A nanobody against the PH domain of Rho GTPase-activating protein 25

This site on the PH domain of human Rho GTPase-activating protein 25 poses a problem of mixed chemistry. Its strands carry lysine, arginine and glutamine side chains, while nearby loops present an aspartate, hydrophobic side chains and exposed backbone. Covering such a surface strips water from polar groups, which then need new partners.

The target sequence is: RPIKMGWLKKQRSIVKNWQQRYFVLRAQQLYYYKDEEDTKPQGCMYLPGCTIKEIATNPEEAGKFVFEIIPASWDQNRMGQDSYVLMASSQAEMEEWVKFLRRVAG

The starting nanobody is: QVQLQESGGGLVQAGGSLRLSCTTSGFTIDGYLPSWFRQAPGEEREFVGRIIGNDSSTRYADSVKGRFTISRDNAKNTFYLQMNSLKTEDTAVYYCAALDDEDDTMYWGQGTQVTVSS

Predicted structure:
């Protein structure tokens, strides 16, 4: 059973624009999909050992609810992106995601 | 059609150096993250290093930090793994890979053997 699921914006690593992705937190893995109905994830991240960092915004970015998931760099046997920069739709949604992600990350 | 092809593998003595190349086709220049992996017989494929942004920021496995360097030449559609101070434990099949930045698909080369003799 998923611990939490929902839409977040994910920042691309090179172009730095934002893409909608459906995220599913299940057990110790965070999966993401292009569409809620997709059965094959675009990527996943093993969370134990990760750092969850809320990103401070300057006055020009007020109202943006950005956090970063930073995997343990020395234990990298994963495929896909090395870190995620994510934006929630509200402060409350960001806090809930961060709470659950930190609990799983340890 | 996206394609990656490694070259430059071979036999080298411990303490020596070797440079691997990965020639790419079918990718946009700034559309992927160049990556290297390796696999020794009987072991799982292991991350070696990656260029993680367009500012040449890089990430390396602890076992190769300070000895291996990844670089790219966009004019040649090629990226490289410079391996210095090689050790017998570096013996493996080396794979280049490209992580598509838009859809996160990982594309793989066929691999090239590197053998480090004592």
């Amino acid at each position: 059973r998923p611990i939490k699921m929902g839409w977040l914006k994910k920042q691309r690593s090179i172009v730095k624009n934002w893409q909608q992705r459906y995220f599913v937190l299940r057990a110790q893995q965070l999966y993401y999909y292009k569409d809620e109905e997709d059965t094959k994830p675009q990527g996943c991240m093993y969370l134990p050992g990760c750092t969850i960092k809320e990103i401070a915004t300057n006055p020009e970015e007020a109202g943006k609810f950005v956090f970063e998931i930073i995997p343990a760099s020395w234990d990298q046997n994963r495929m896909g992106q090395d870190s995620y920069v994510l934006m929630a739709s509200s402060q409350a949604e960001m806090e809930e995601w961060v709470k659950f992600l930190r609990r799983v990350a340890g | 059609q996206v394609q990656l092809q490694e070259s430059g593998g071979g036999l080298v003595q411990a303490g020596g150096s070797l440079r691997l190349s990965c020639t790419t086709s079918g990718f946009t220049i700034d559309g992927y993250l160049p990556s290297w992996f390796r696999q020794a017989p009987g072991e799982e494929r292991e991350f070696v290093g990656r260029i993680i942004g367009n500012d040449s920021s890089t990430r390396y496995a602890d076992s190769v930090k300070g000895r291996f360097t990844i670089s790219r030449d966009n004019a040649k559609n090629t990226f490289y793994l410079q391996m210095n101070s090689l050790k017998t434990e570096d013996t493996a099949v080396y794979y280049c890979a490209a992580l598509d930045d838009e859809d996160d698909t990982m594309y793989w080369g066929q691999g090239t053997q590197v053998t480090v003799s004592s």

All structures and binding effects described here are predicted by computation, not measured in an experiment. Residues are numbered sequentially along each chain, without an antibody numbering scheme. Every mutation is in the nanobody, and each variant is made from, and compared with, the best design so far.

1. Mutating arginine 59 to glutamate, in CDR2, is predicted to destabilize the complex greatly. The arginine only grazes the target's Asp82, yet the variant has no reliable binding geometry. Repulsion between carboxylates may contribute, but so slight a contact hardly explains the size of the loss.

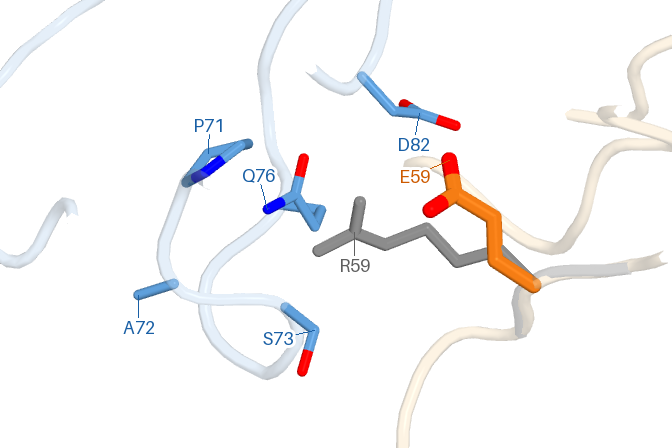
Arginine 59 to glutamate, overlaid on the earlier pose near target Gln76 and Asp82, with the old side chain gray, the new one orange and target residues blue. Dashes in these pictures mark polar contacts in a single prediction; some don't hold up in repeat predictions, and the text doesn't count them.

2. Changing arginine 59 to tyrosine also brings a large predicted destabilization. An uncharged ring replaces the cation near the target's Asp82, and again the nanobody cannot be placed with confidence. Added negative charge cannot explain both results, so the starting design may depend on the arginine itself.

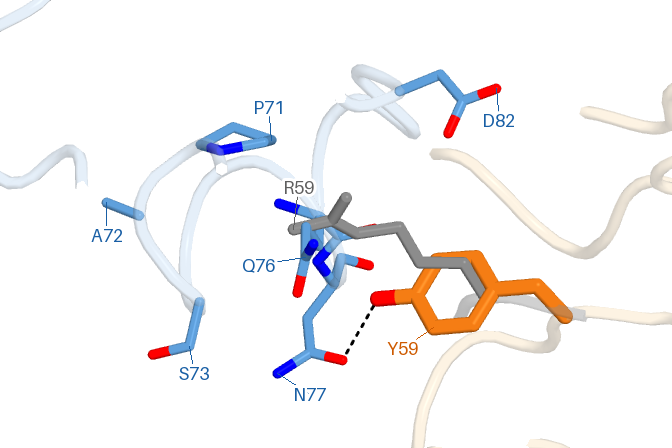
Arginine 59 to tyrosine, with target Gln76, Asn77 and Asp82.

3. Arginine 50 to threonine and isoleucine 52 to arginine in CDR2, with aspartate 104 to tyrosine in CDR3, are predicted to destabilize the complex severely. The nanobody's Arg50 pairs with target Asp82 and hydrogen-bonds to the target backbone at Gly80, while its Ile52 is peripheral. Its Asp104 forms a salt bridge with target Lys10 and hydrogen bonds with target Tyr32 and Gln81. The variant finds no convincing fit, plausibly because two ion pairs go at once.

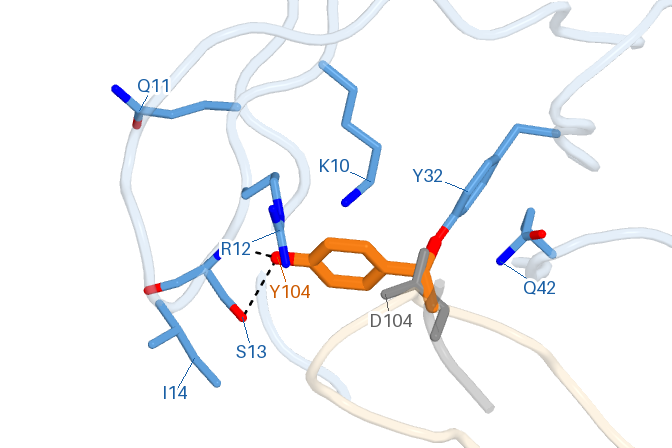
Aspartate 104 to tyrosine, with target Lys10, Tyr32 and Gln42.

4. With aspartate 30 to tyrosine in CDR1, arginine 59 to threonine and aspartate 103 to asparagine, the complex is predicted to be far less stable. The original residues respectively brush target Ile14, brush target Asp82 and hydrogen-bond through the backbone to target Gln42. No dependable pose emerges. Losing the nanobody's Arg59 is again a suspect, though it is not isolated here.

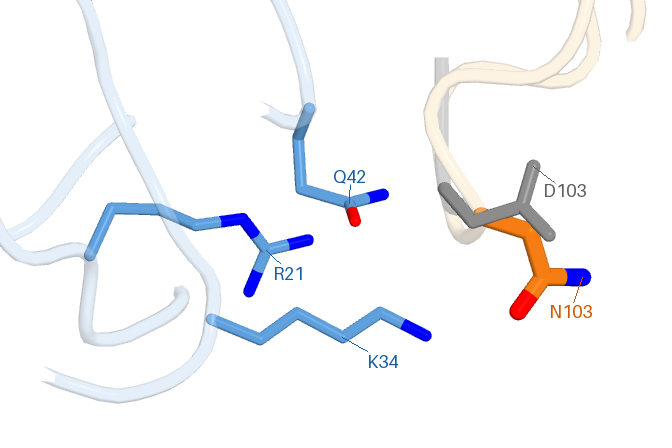
Aspartate 103 to asparagine, overlaid on the earlier pose beside target Arg21, Lys34 and Gln42.

5. Glycine 31 to leucine, aspartate 101 to tryptophan and aspartate 103 to asparagine together are predicted to destabilize the complex. The nanobody's Gly31 merely skims target Ile14, but its Asp101 pairs with target Arg12 and hydrogen-bonds to the target backbone at Ser13 and Ile14. An indole cannot stand in for that carboxylate, which may be why the variant's placement is uncertain.

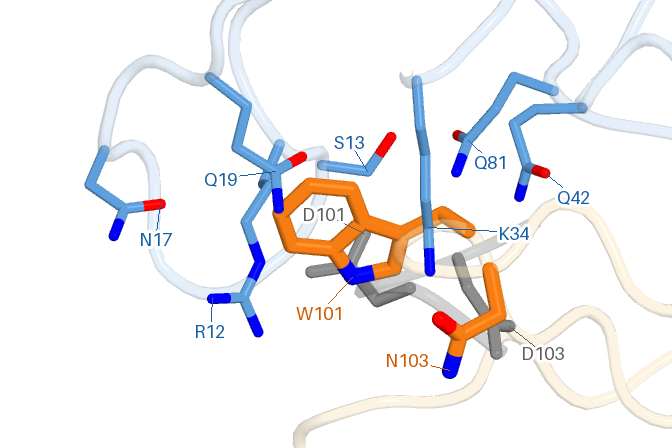
Aspartate 101 to tryptophan and aspartate 103 to asparagine, overlaid on the earlier pose near target Arg12, Ser13 and Gln42.

6. Aspartate 30 to serine, with leucine 99 to arginine in CDR3, is predicted to stabilize the complex, and this variant replaces the start as the best design so far. Position 30 stays in glancing contact with target Ile14. Where the leucine rests against target Gly80 and Gln81, the arginine forms a salt bridge with target Asp82. The pose shifts, and the nanobody's framework Glu46 meets target Trp74 and pairs with target Arg78. Better charge matching is a likely reason, although the two mutations cannot be separated.

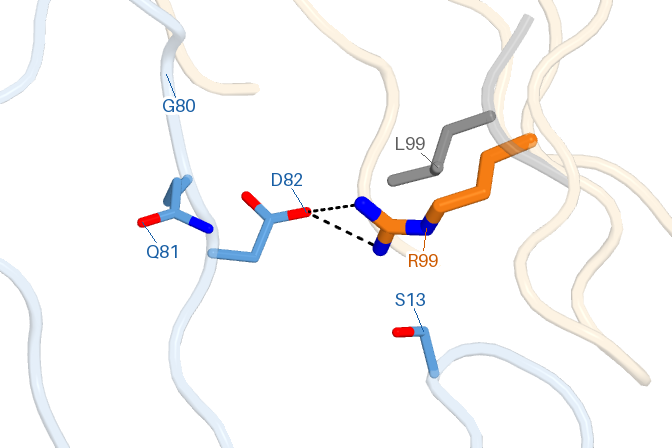
Leucine 99 to arginine, with target Gly80, Gln81 and Asp82.

7. Combining serine 30 to leucine, leucine 33 to isoleucine and aspartate 103 to lysine is predicted to destabilize the complex. Positions 30 and 103 remain marginal. In CDR1, Leu33 lies against target Ser13 and Ile14, whereas isoleucine reaches only the latter. Framework packing against target Trp74 and Arg78 also goes, and these losses may outweigh a new salt bridge from the nanobody's Asp104 to target Arg21.

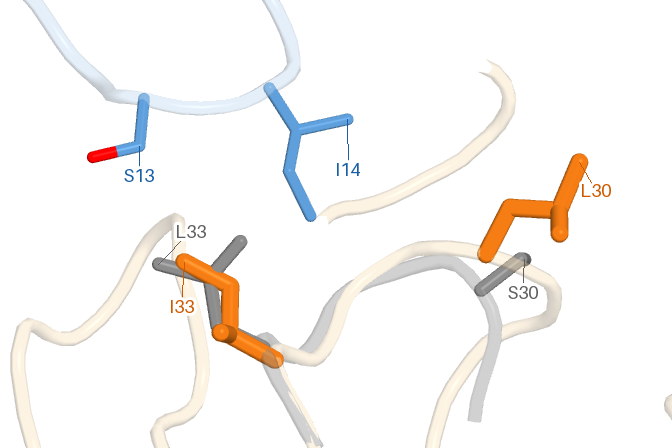
Leucine 33 to isoleucine and serine 30 to leucine, with target Ser13 and Ile14.

8. Leucine 33 to asparagine, aspartate 101 to serine and aspartate 104 to tryptophan produce a strong predicted destabilization. They remove the hydrophobic side chain beside target Ile14 and the carboxylates paired with target Arg12 and Lys10. The variant has no trustworthy pose, and any of these losses could be responsible.

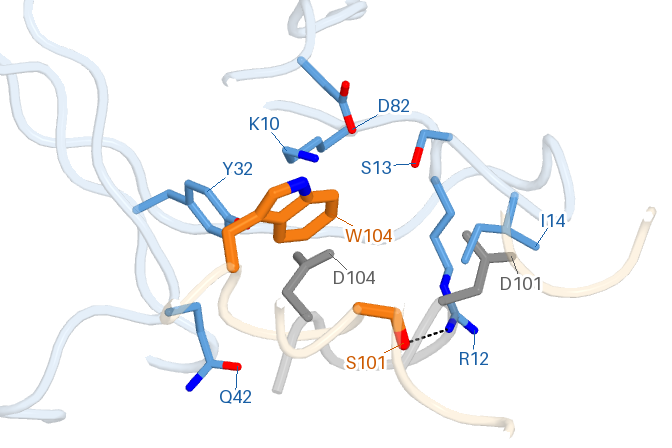
Aspartate 101 to serine and aspartate 104 to tryptophan, with target Lys10, Arg12 and Tyr32.

9. On its own, aspartate 101 to isoleucine is predicted to destabilize the complex greatly. The aspartate forms a salt bridge with target Arg12 and hydrogen bonds with the target backbone at Ser13, Ile14 and Val15. A hydrocarbon side chain can do neither, and the docking becomes uncertain. This isolates position 101 and suggests that its carboxylate anchors the target loop.

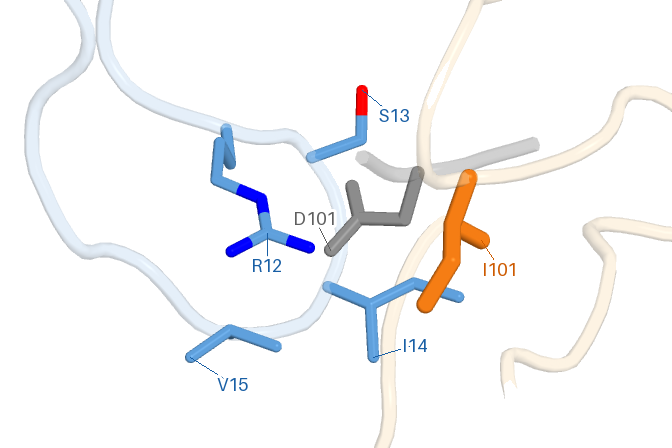
Aspartate 101 to isoleucine, with target Arg12, Ser13, Ile14 and Val15.

10. Arginine 59 to leucine leaves predicted stability about the same and is not kept. In the current pose the arginine hydrogen-bonds to the backbone of target Gly80 and pairs with target Asp82, whereas leucine makes only light contact. New interactions may compensate: the nanobody's Glu44 pairs with target Arg78, and its Asp62 hydrogen-bonds to target Asn77.

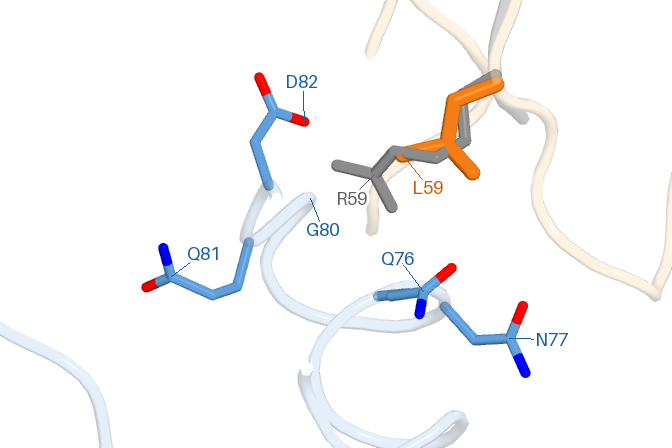
Arginine 59 to leucine, with target Gln76, Gly80 and Asp82.

11. The single mutation aspartate 103 to threonine is predicted to stabilize the complex and is carried forward. Both residues sit at the fringe of target Arg21 and Gln42, and the nanobody's Glu46 loses its packing against target Arg78. CDR3 sheds a negative charge, but the contacts do not explain the gain.

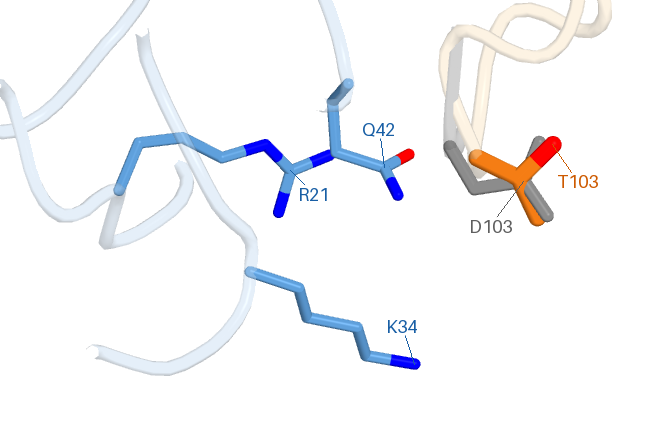
Aspartate 103 to threonine, with target Arg21, Lys34 and Gln42.

12. Isoleucine 29 to methionine, isoleucine 52 to asparagine and glutamate 102 to tyrosine make no appreciable difference to predicted stability, so none is retained. Position 29 has no persistent target contact, and position 52 stays peripheral. Like the glutamate, the tyrosine lies against target Arg12 and uses its backbone to hydrogen-bond to target Gln19 and Arg21. The nanobody's Leu33 loses its packing against target Ser13.

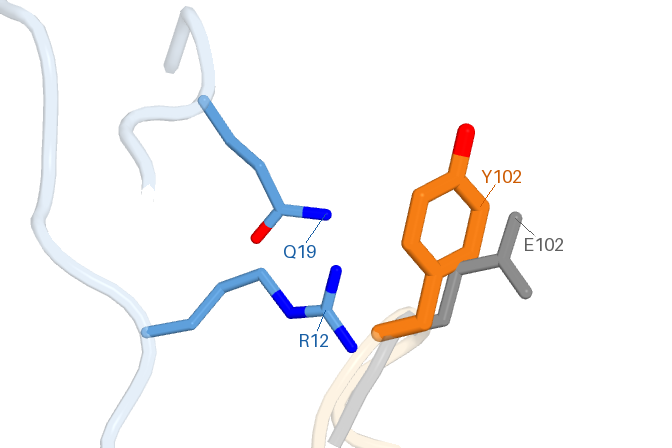
Glutamate 102 to tyrosine, with target Arg12 and Gln19.

13. Glycine 31 to proline, proline 34 to leucine and glutamate 102 to tyrosine are together predicted to stabilize the complex, and all three enter the best design so far. Where glycine only skims target Ile14, proline nestles against target Ile14 and Val15. Position 34 makes no lasting contact, position 102 keeps its interactions, and the nanobody's Asp101 gains packing against target Arg12. Covering the hydrophobic loop is an attractive explanation, but the new proline is never tested alone.

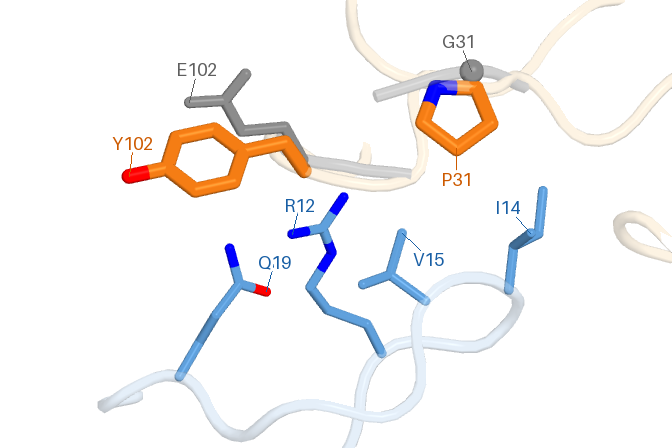
Glutamate 102 to tyrosine and glycine 31 to proline, with target Arg12, Ile14, Val15 and Gln19.

14. Aspartate 101 to glutamate with tyrosine 102 to asparagine is predicted to destabilize the complex sharply. The glutamate keeps the salt bridge to target Arg12 but loses the hydrogen bond to the backbone of target Val15. The asparagine hydrogen-bonds to target Arg12, giving up the tyrosine's packing and its backbone bonds to target Gln19 and Arg21. The nanobody's Pro31 and Leu33 also lose packing. The longer acid may displace the loop, though either mutation could be at fault.

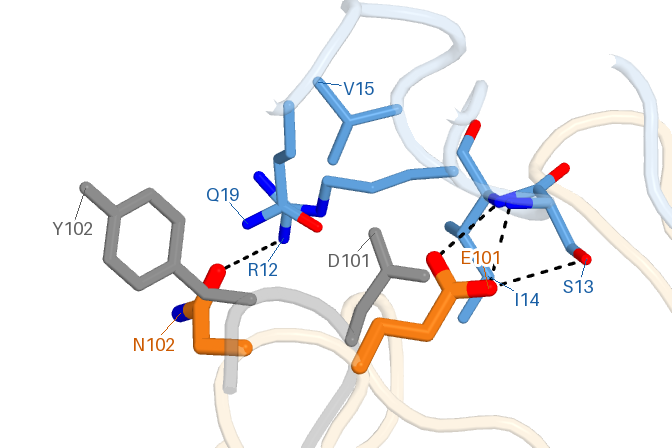
Aspartate 101 to glutamate and tyrosine 102 to asparagine, with target Arg12 through Val15 and Gln19.

15. After proline 31 to glutamate, glycine 53 to alanine and tyrosine 102 to glutamate, the predicted complex is much less stable. Position 31 no longer fits against target Ile14 and Val15, position 53 loses a faint contact, and position 102 keeps its partners. Other CDR2 residues gain packing against target Ile14, but the nanobody's Arg50 and Arg59 lose hydrogen bonds to the target backbone. A charge at 31 probably suits the hydrophobic patch poorly, although its share is not isolated.

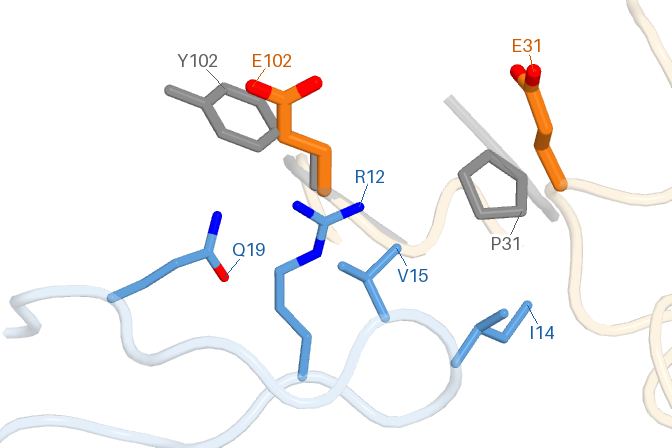
Tyrosine 102 to glutamate and proline 31 to glutamate, with target Arg12, Ile14 and Val15.

16. Serine 30 to tryptophan, tyrosine 102 to aspartate and threonine 103 to tyrosine are predicted to destabilize the complex heavily. The tryptophan gains packing against target Ile14, and the aspartate pairs with target Arg21. However, CDR3 loses its packing from position 102 onto target Arg12 and its backbone hydrogen bonds to target Gln19, Arg21 and Gln42. The nanobody's Asp104 also loses its salt bridge to target Arg21, so the new acid may simply take over an existing partner.

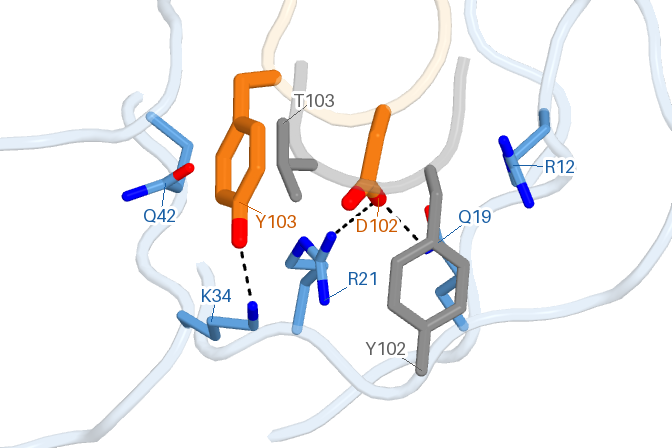
Tyrosine 102 to aspartate and threonine 103 to tyrosine, with target Arg12, Gln19, Arg21 and Gln42.

The best design overall is variant 13, predicted to form a far more stable complex than the start, with a confidently modelled interface. It carries the new residues Ser30, Pro31, Leu34, Arg99, Tyr102 and Thr103.

Its sequence is: QVQLQESGGGLVQAGGSLRLSCTTSGFTISPYLLSWFRQAPGEEREFVGRIIGNDSSTRYADSVKGRFTISRDNAKNTFYLQMNSLKTEDTAVYYCAARDDYTDTMYWGQGTQVTVSS

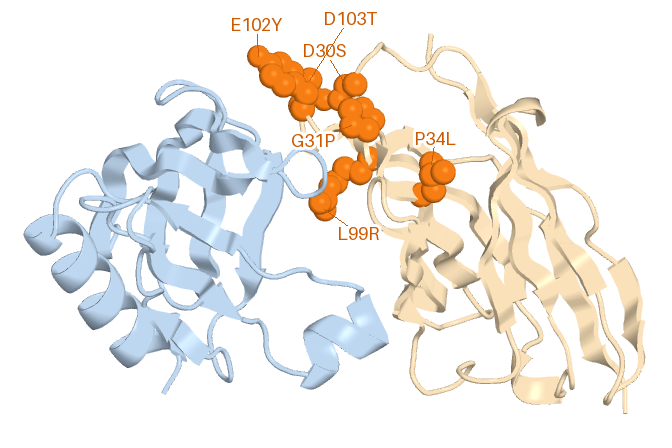
The final complex, with the target pale blue, the nanobody pale orange and side chains that differ from the start as orange spheres.

The predictions favor a binder that answers each patch with matching chemistry. The clearest requirement is aspartate at nanobody position 101, engaging target Arg12 and the backbone of the following loop. A second aspartate at 104 meets target Arg21 and Tyr32. Arginines at 50, 59 and 99 surround target Asp82, although leucine is tolerated at 59 in the shifted pose. Proline at 31 and leucine at 33 cover the target loop around Ile14, while framework Phe47 and Asp62 meet the target stretch from Asn77 to Gly80.

At nanobody position 102, the predictions favor tyrosine or glutamate, which lie against target Arg12 while preserving the backbone hydrogen bonds, and at 103 they prefer threonine to aspartate. They argue against replacing the aspartate at 101. On the weaker evidence of combined mutations, they also disfavor aromatics at 104, short polar side chains at 102, an acid at 31 and removal of the arginine at 50.